The target was a single-stranded DNA-binding protein from Actinomycetes, with the sequence: MIFNFTIEGNIAAEPRLGRTKNGHLVCAIRLLHNTRYRNAQGAWVEGRTVAVDVTCWRDLAERVAALHKGDTVIAELAEDLMIDTSGRYPTLTGTARTLALSMRWHGATSHRHAPAQADAHHHEIAVTGGYPTGQPTPDEIAEAQAAQMAPVA

The starting design was a 92-residue minibinder: HDPDRRRIIMRLQFGKNPQFVEFHADDDDAKASLEVYNDDDDDDDDDKAFEELVKKLKKKFKKLLKSENSEDLDEVIVELIELIIDFRRKHQ

In silico complex, binder last:
Amino acid sequence: MIFNFTIEGNIAAEPRLGRTKNGHLVCAIRLLHNTRYRNAQGAWVEGRTVAVDVTCWRDLAERVAALHKGDTVIAELAEDLMIDTSGRYPTLTGTARTLALSMRWHGATSHRHAPAQADAHHHEIAVTGGYPTGQPTPDEIAEAQAAQMAPVA
Amino acid sequence: HDPDRRRIIMRLQFGKNPQFVEFHADDDDAKASLEVYNDDDDDDDDDKAFEELVKKLKKKFKKLLKSENSEDLDEVIVELIELIIDFRRKHQ
């Protein structure tokens, strides 16, 4: 059985690069998928916010650590993903097969060789037990909404 | 420019000769769509489990098509995700 799940969302906080107790590189990323869509009357309405807690491993972890809060990304999740609908906001947890910058609204720079060093301070905090968990905070939701919002004419 | 176009794409393929369901939530002019490929009526036990999933998805999606309430749309999207993930867990 093959399951593919792809979601577009905004990075809610600076990626957290670290190492596990066994020395494996890992990067924790929280995405917020904040929806607005046209209803049957043609009006724009606020949709549901979905939180996605993405774990990136190895070389992918190092590369995605160069991304920033507010970046729009497309994540393809592995088959180990889980969803919790018990809280106010649905939360997905999964391992990234890949993660890509979305150039739908903003450009990006390509790097063919070693990853560019974007911020030397992003990996000072160990990620052991430090992943975002639980319900999205009001600040996370507000930041995601602001990052996706265009002026309504 | 329309920054509110959002993408959720799910594809579940079951068995070696794929029967699959695709769900797309994307695009300004498109509502959510549910597509089922190789929907046949054979009596394979694996196909029966997948057919039951498809019936549940179609039922929820029909509620979506009749709704003008934005909260119903989002609820159906989350319920579709939950059904597919739960099916994945049960049937590997």
């Amino acid at each position: 059985m093959i399951f593919n799940f792809t979601i577009e969302g905004n990075i809610a906080a600076e990626p957290r690069l670290g190492r596990t107790k066994n020395g494996h590189l890992v990067c924790a990323i929280r995405l917020l998928h904040n929806t607005r869509y046209r209803n049957a009357q043609g009006a724009w309405v606020e949709g549901r916010t979905v939180a996605v807690d993405v774990t990136c491993w190895r070389d992918l972890a190092e590369r995605v650590a160069a991304l920033h809060k507010g970046d729009t990304v497309i994540a393809e999740l592995a088959e180990d993903l889980m969803i919790d609908t018990s809280g106010r906001y649905p939360t997905l947890t999964g391992t990234a097969r890949t993660l890509a910058l979305s150039m739908r609204w903003h450009g990006a720079t390509s790097h063919r060789h070693a990853p560019a060093q974007a911020d030397a301070h992003h990996h000072e905090i160990a990620v052991t037990g430090g992943y975002p968990t639980g319900q999205p905070t009001p600040d996370e939701i507000a930041e995601a909404q602001a990052a996706q919002m265009a002026p309504v004419a | 420019h329309d920054p509110d176009r959002r993408r959720i794409i799910m594809r579940l393929q079951f068995g070696k000769n794929p029967q699959f369901v695709e769900f797309h939530a994307d695009d300004d002019d498109a509502k959510a769509s549910l597509e089922v490929y190789n929907d046949d009526d054979d009596d394979d036990d694996d196909d029966k489990a997948f057919e039951e999933l498809v019936k549940k998805l179609k039922k929820k999606f029909k509620k979506l098509l009749k709704s003008e309430n934005s909260e119903d749309l989002d609820e159906v999207i989350v319920e579709l995700i939950e059904l597919i993930i739960d099916f994945r867990r049960k049937h590997q």

The site centred on the target's N-terminal strand. Binder residues R7, I9, R11 and Q13 paired through their backbones with target E8, T6, N4 and I2. The binder's first strand and second helix covered target M1, F3 and F5, and the helix also reached R48, L81 and I83. All structures and outcomes described here were computed, not measured. Each trial mutated the best design so far, the parent, which was replaced only when a variant improved on it.

Following R5H and F14L in the first trial, the binder was predicted to bind more weakly. No reliable pose emerged. In the parent, the R5 backbone had bonded to target R104 and F14 had rested against target M1. Leucine may have covered that methionine less well, but the two effects could not be separated.

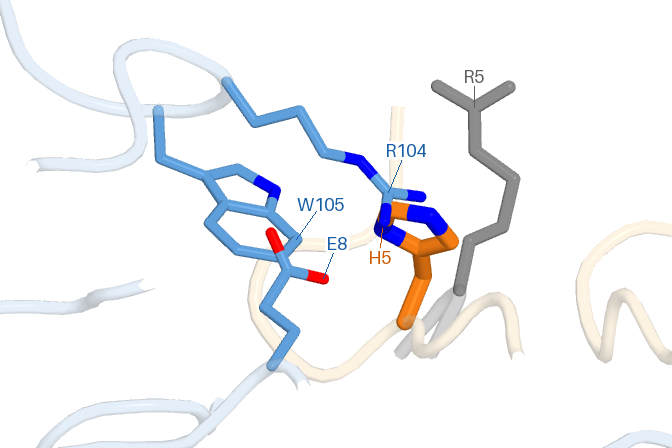
R5H laid onto the parent's pose near target E8, R104 and W105, with the old side chain gray, the new one orange and target residues blue. Only one of the repeated predictions is pictured each time, with dashes for its possible hydrogen bonds; some don't hold up in repeat predictions, and the text doesn't count them.

With R7A and I85E, the predicted interface was probably worse than the parent's, and the binder's placement was uncertain. R7 had paired with target E8 through its backbone, which alanine could also do. The likelier liability was a charge on the helix where I85 had met the nonpolar target L81 and I83.

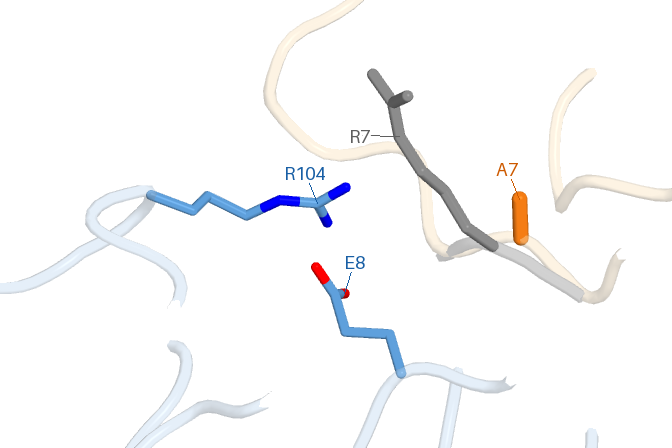
R7A beside target E8 and R104.

The verdict on D4N and N69S was a predicted gain, and both were carried forward. Loop residue 4 went from grazing target R36 and Q148 to grazing R36 and W44, while residue 69 made no lasting contact in either form. These contacts did not explain the gain.

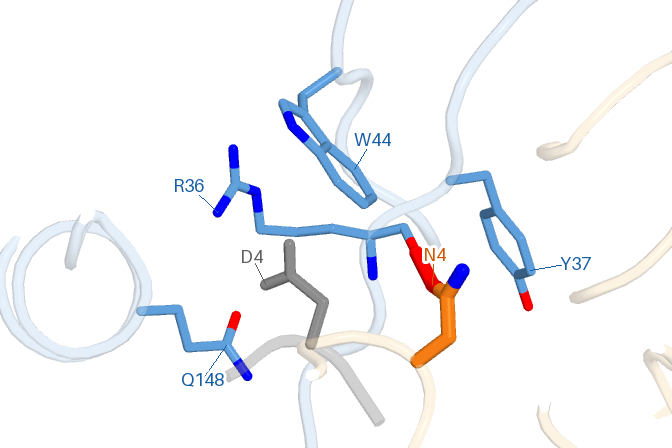
D4N near target R36, Y37, W44 and Q148.

For the binder carrying M10A, Q13E and Y37D, the modelled association was favored over the parent's, and all three were kept. On the first strand, alanine retained methionine's contact with target F5 but gave up F3, and E13 met target I2 just as glutamine had. Binder position 37 stayed away from the target, and R88 lost a hydrogen bond to the target L81 backbone. The source of the improvement was unclear, although position 10 evidently did not need a large side chain.

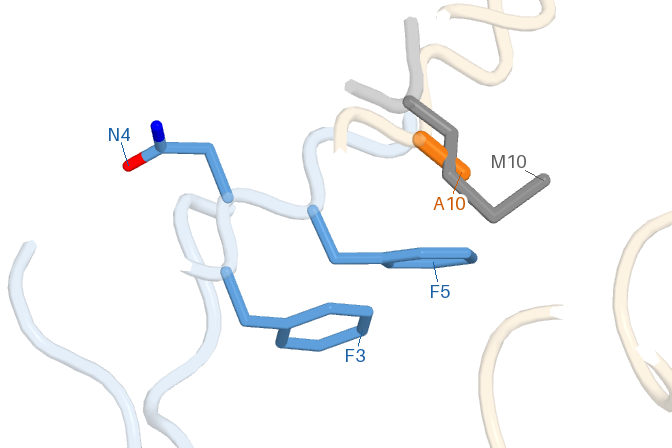
M10A against target F3, N4 and F5.

After L12N and F14L, binding was expected to be much weaker. The pose could no longer be defined. L12 had covered target M1 and F3, with F14 also on M1, so a polar amide and a smaller neighbour plausibly eroded the same hydrophobic patch.

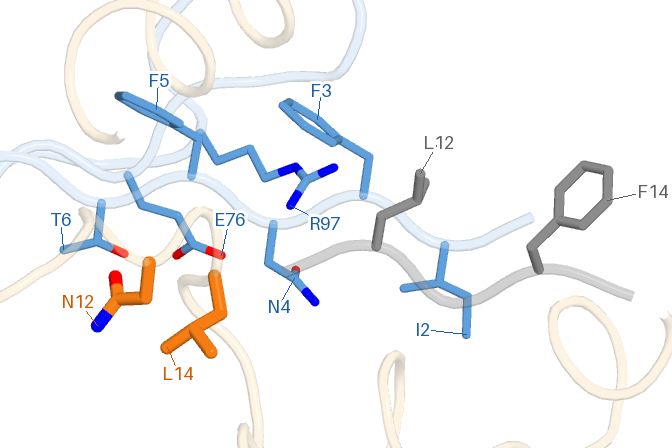
L12N and F14L laid onto the parent's pose, with target I2, F3, N4 and F5.

R11N, F14Y and A25D gave a far poorer predicted interface, again without a dependable pose. R11 had paired with target N4, and A25 had only brushed target R48. Asparagine is a poor strand former, and tyrosine added a hydroxyl to the ring that had touched target M1. Position 14 had now changed in three unsuccessful variants, though never alone.

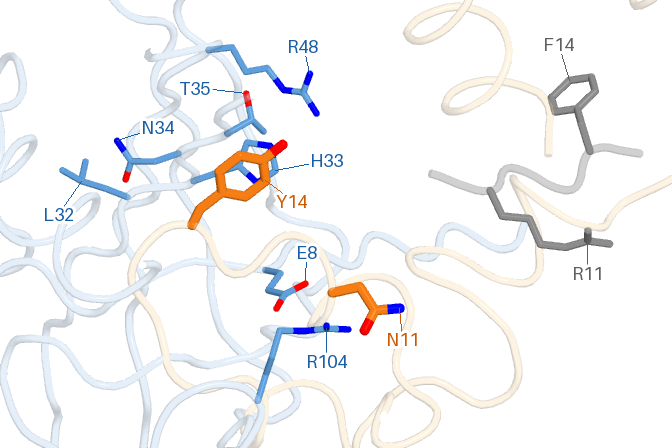
F14Y and R11N laid onto the parent's pose, with target E8, H33, R48 and R104.

R6E with D74E registered a large predicted loss. The model found no settled arrangement. In the parent, R6 lay against target E8, H33 and Q148 and hydrogen-bonded to N10 and the N34 backbone, while D74 bound target R48 through both a salt bridge and a backbone hydrogen bond. Glutamate at 6 may have repelled E8, and the longer acid at 74 may have fitted R48 poorly.

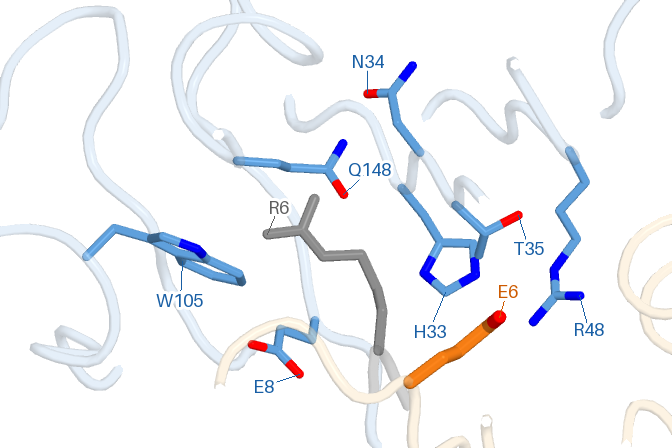
R6E laid onto the parent's pose near target E8, H33, N34 and Q148.

With N4K, R6E and A10N, modelled association was strongly disfavored. No credible pose remained. Binder N4 had only skimmed target R104, but the variant again put an acid where R6 had met target E8. It also placed a polar group where A10 had touched target F5, and either change could have been costly.

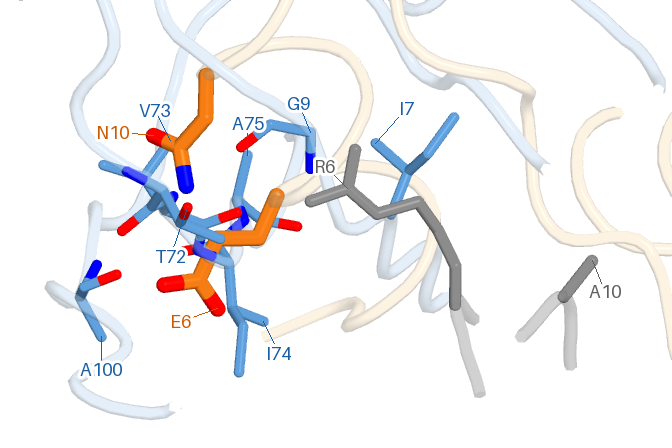
R6E and A10N laid onto the parent's pose, with target I7, G9, T72 and I74.

Following P3K, E13Y and R88K, the binder was predicted to bind far more weakly. Its position was unresolved. P3 had made no persistent contact, E13 had paired with target I2, and R88 had lain across target M1, F3 and E79, bonding to the E79 backbone. These contacts did not single out a cause.

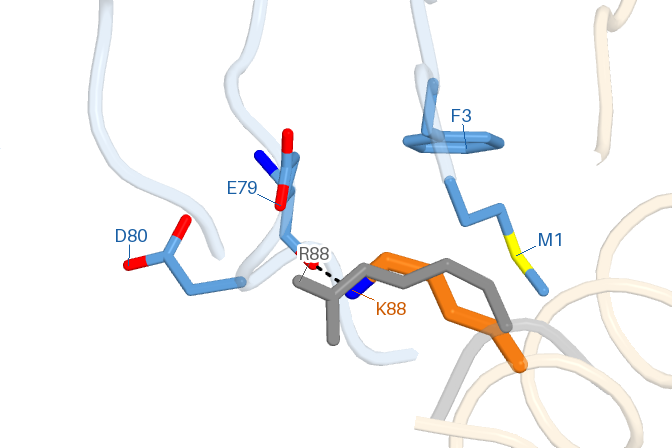
R88K near target M1, F3, E79 and D80.

The computed interface for R7M and D74Q was much worse than the parent's. The binder shifted, although M7 still paired with target E8. Q74 touched target V50 instead of R48, and the hydrogen bond from binder E82 to target T85 disappeared. New hydrophobic contacts along the helix did not compensate, which suggested that the aspartate had helped hold it in place.

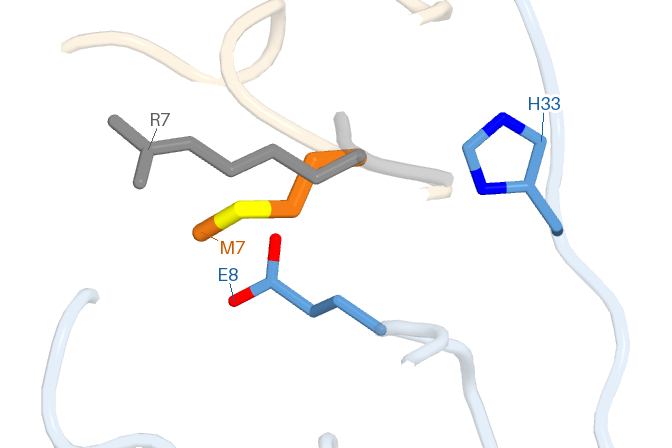
R7M beside target E8 and H33.

H1Q and R7I were a predicted gain, and both passed into the parent. Residue 1 remained free of the target, and I7 preserved arginine's backbone bonds to target E8. Nearby, binder R6 gained a salt bridge to E8 and binder N4 settled against target R36, while I84 reached target F3. The β-branched isoleucine may have steadied the extended backbone, though its effect was not isolated.

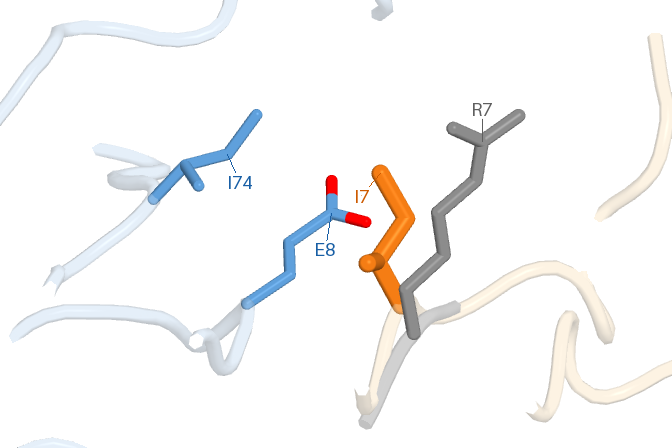
R7I beside target E8 and I74.

For the binder carrying R5G and R6G, predicted association was on par with the parent's, so neither was kept. The backbone bond from residue 5 moved from target R104 to H33. G6 lost arginine's salt bridge and hydrogen bonds and only grazed target E8 and H33. That elaborate network thus appeared dispensable. If R6E had contributed to the earlier losses, the added acid was a likelier reason than the missing arginine.

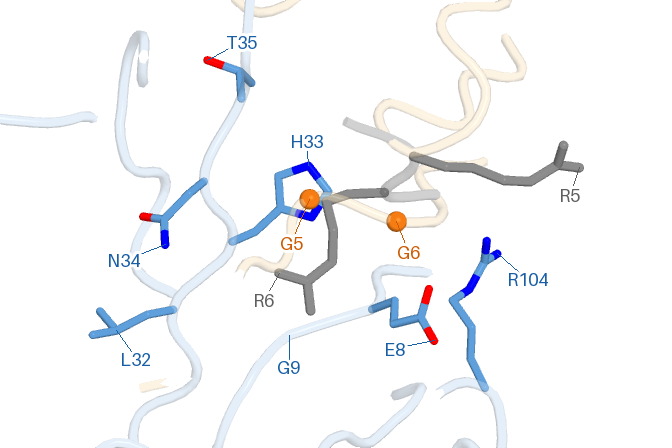
R6G and R5G near target E8, H33, N34 and R104.

After I8M and R88V, binding was expected to be much stronger, and this variant became the parent. M8 kept isoleucine's contacts with target F5, I7 and H33 and extended to R48. V88 still met target M1, F3 and E79, without arginine's hydrogen bond, and binder I7 gained contacts with target T6 and I74. Methionine's reach and valine's nonpolar surface both plausibly suited the site, but neither could be credited alone.

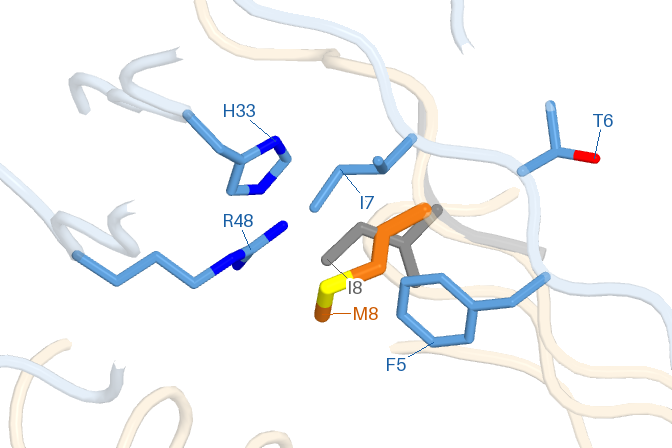
I8M among target F5, T6, I7, H33 and R48.

D74N and E82Q gave a worse predicted interface. N74 still touched target R48 but lost both the salt bridge and the backbone hydrogen bond. Q82 stayed against target I83 but no longer bonded to T85. The amides were close in size to the acids they replaced, pointing to charge and hydrogen bonding as what mattered.

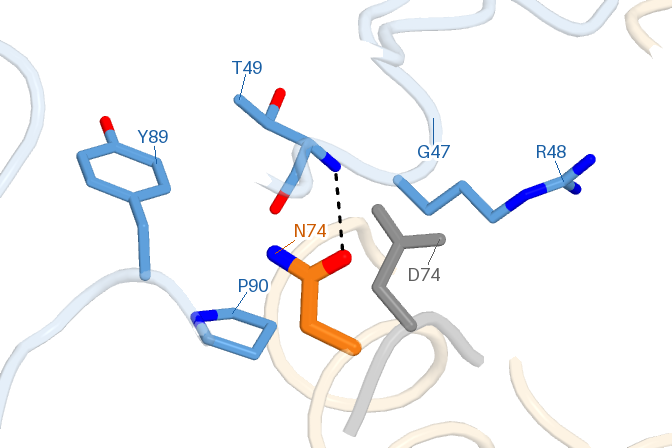
D74N near target G47, R48 and P90, with the parent laid onto the new pose.

The verdict on R5G and L73P was a predicted loss. G5 retained the backbone bond to target R104, and residue 73 touched the target in neither form, yet binder D2, N4 and R6 each lost a contact. Since R5G had been tolerated alongside R6G, the more likely cause was proline disturbing the helix next to D74.

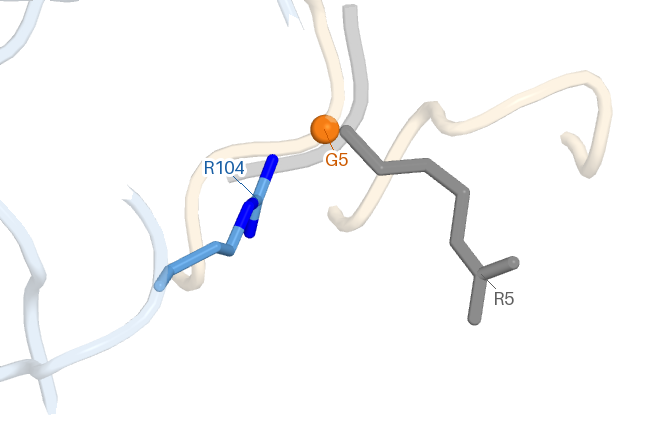
R5G beside target R104.

With N4D, I77V and I85Y, modelled association was heavily disfavored relative to the parent's. No trustworthy pose was obtained. Binder N4 had contacted target R36 and Y37, I77 had lightly touched R48, and I85 had nestled against L81, M82 and I83. Tyrosine may have been too bulky there, although the variant also reversed the D4N mutation adopted earlier.

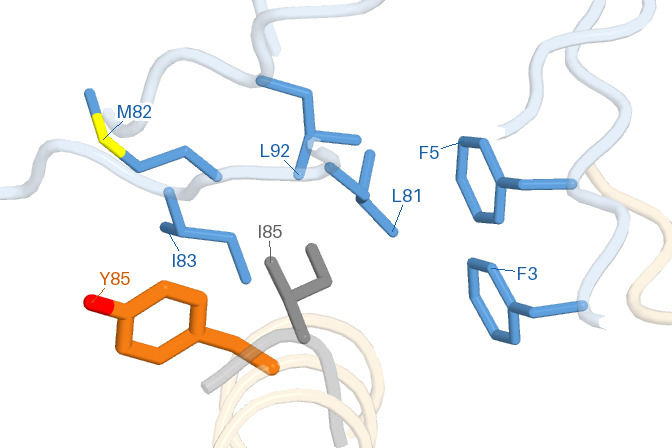
I85Y near target F3, F5, L81, M82 and I83.

The best design was the I8M and R88V variant, which also carried H1Q, D4N, R7I, M10A, Q13E, Y37D and N69S. It had a confidently modelled interface and was predicted to bind far better than the starting design. Its sequence was: QDPNRRIMIARLEFGKNPQFVEFHADDDDAKASLEVDNDDDDDDDDDKAFEELVKKLKKKFKKLLKSESSEDLDEVIVELIELIIDFVRKHQ

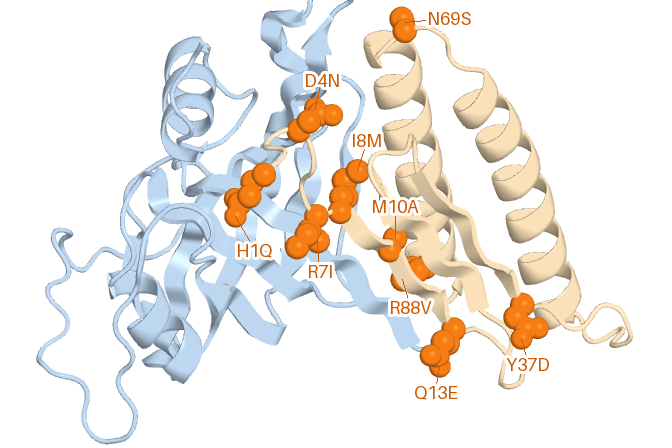
The final complex, with the target pale blue, the binder pale orange and side chains that differ from the start as orange spheres.

Because mutations always came in groups, the preferences of individual positions remained inferences. The predictions favored a binder that paired residues 7, 9, 11 and 13 with the target's N-terminal strand and covered target M1, F3 and F5 with nonpolar side chains. The favored set was isoleucine at 7, methionine at 8, alanine at 10, leucine at 12, phenylalanine at 14 and valine at 88. On the helix, they favored aspartate at 74 for target R48, glutamate at 82 for T85, and isoleucine at 85 for L81 through I83. The arginines at 5 and 6 appeared optional. The predictions weighed against variants with an acid at 6, polar residues at 10 or 12, charge or bulk at 85, proline in the helix, or the tested replacements for F14 and D74.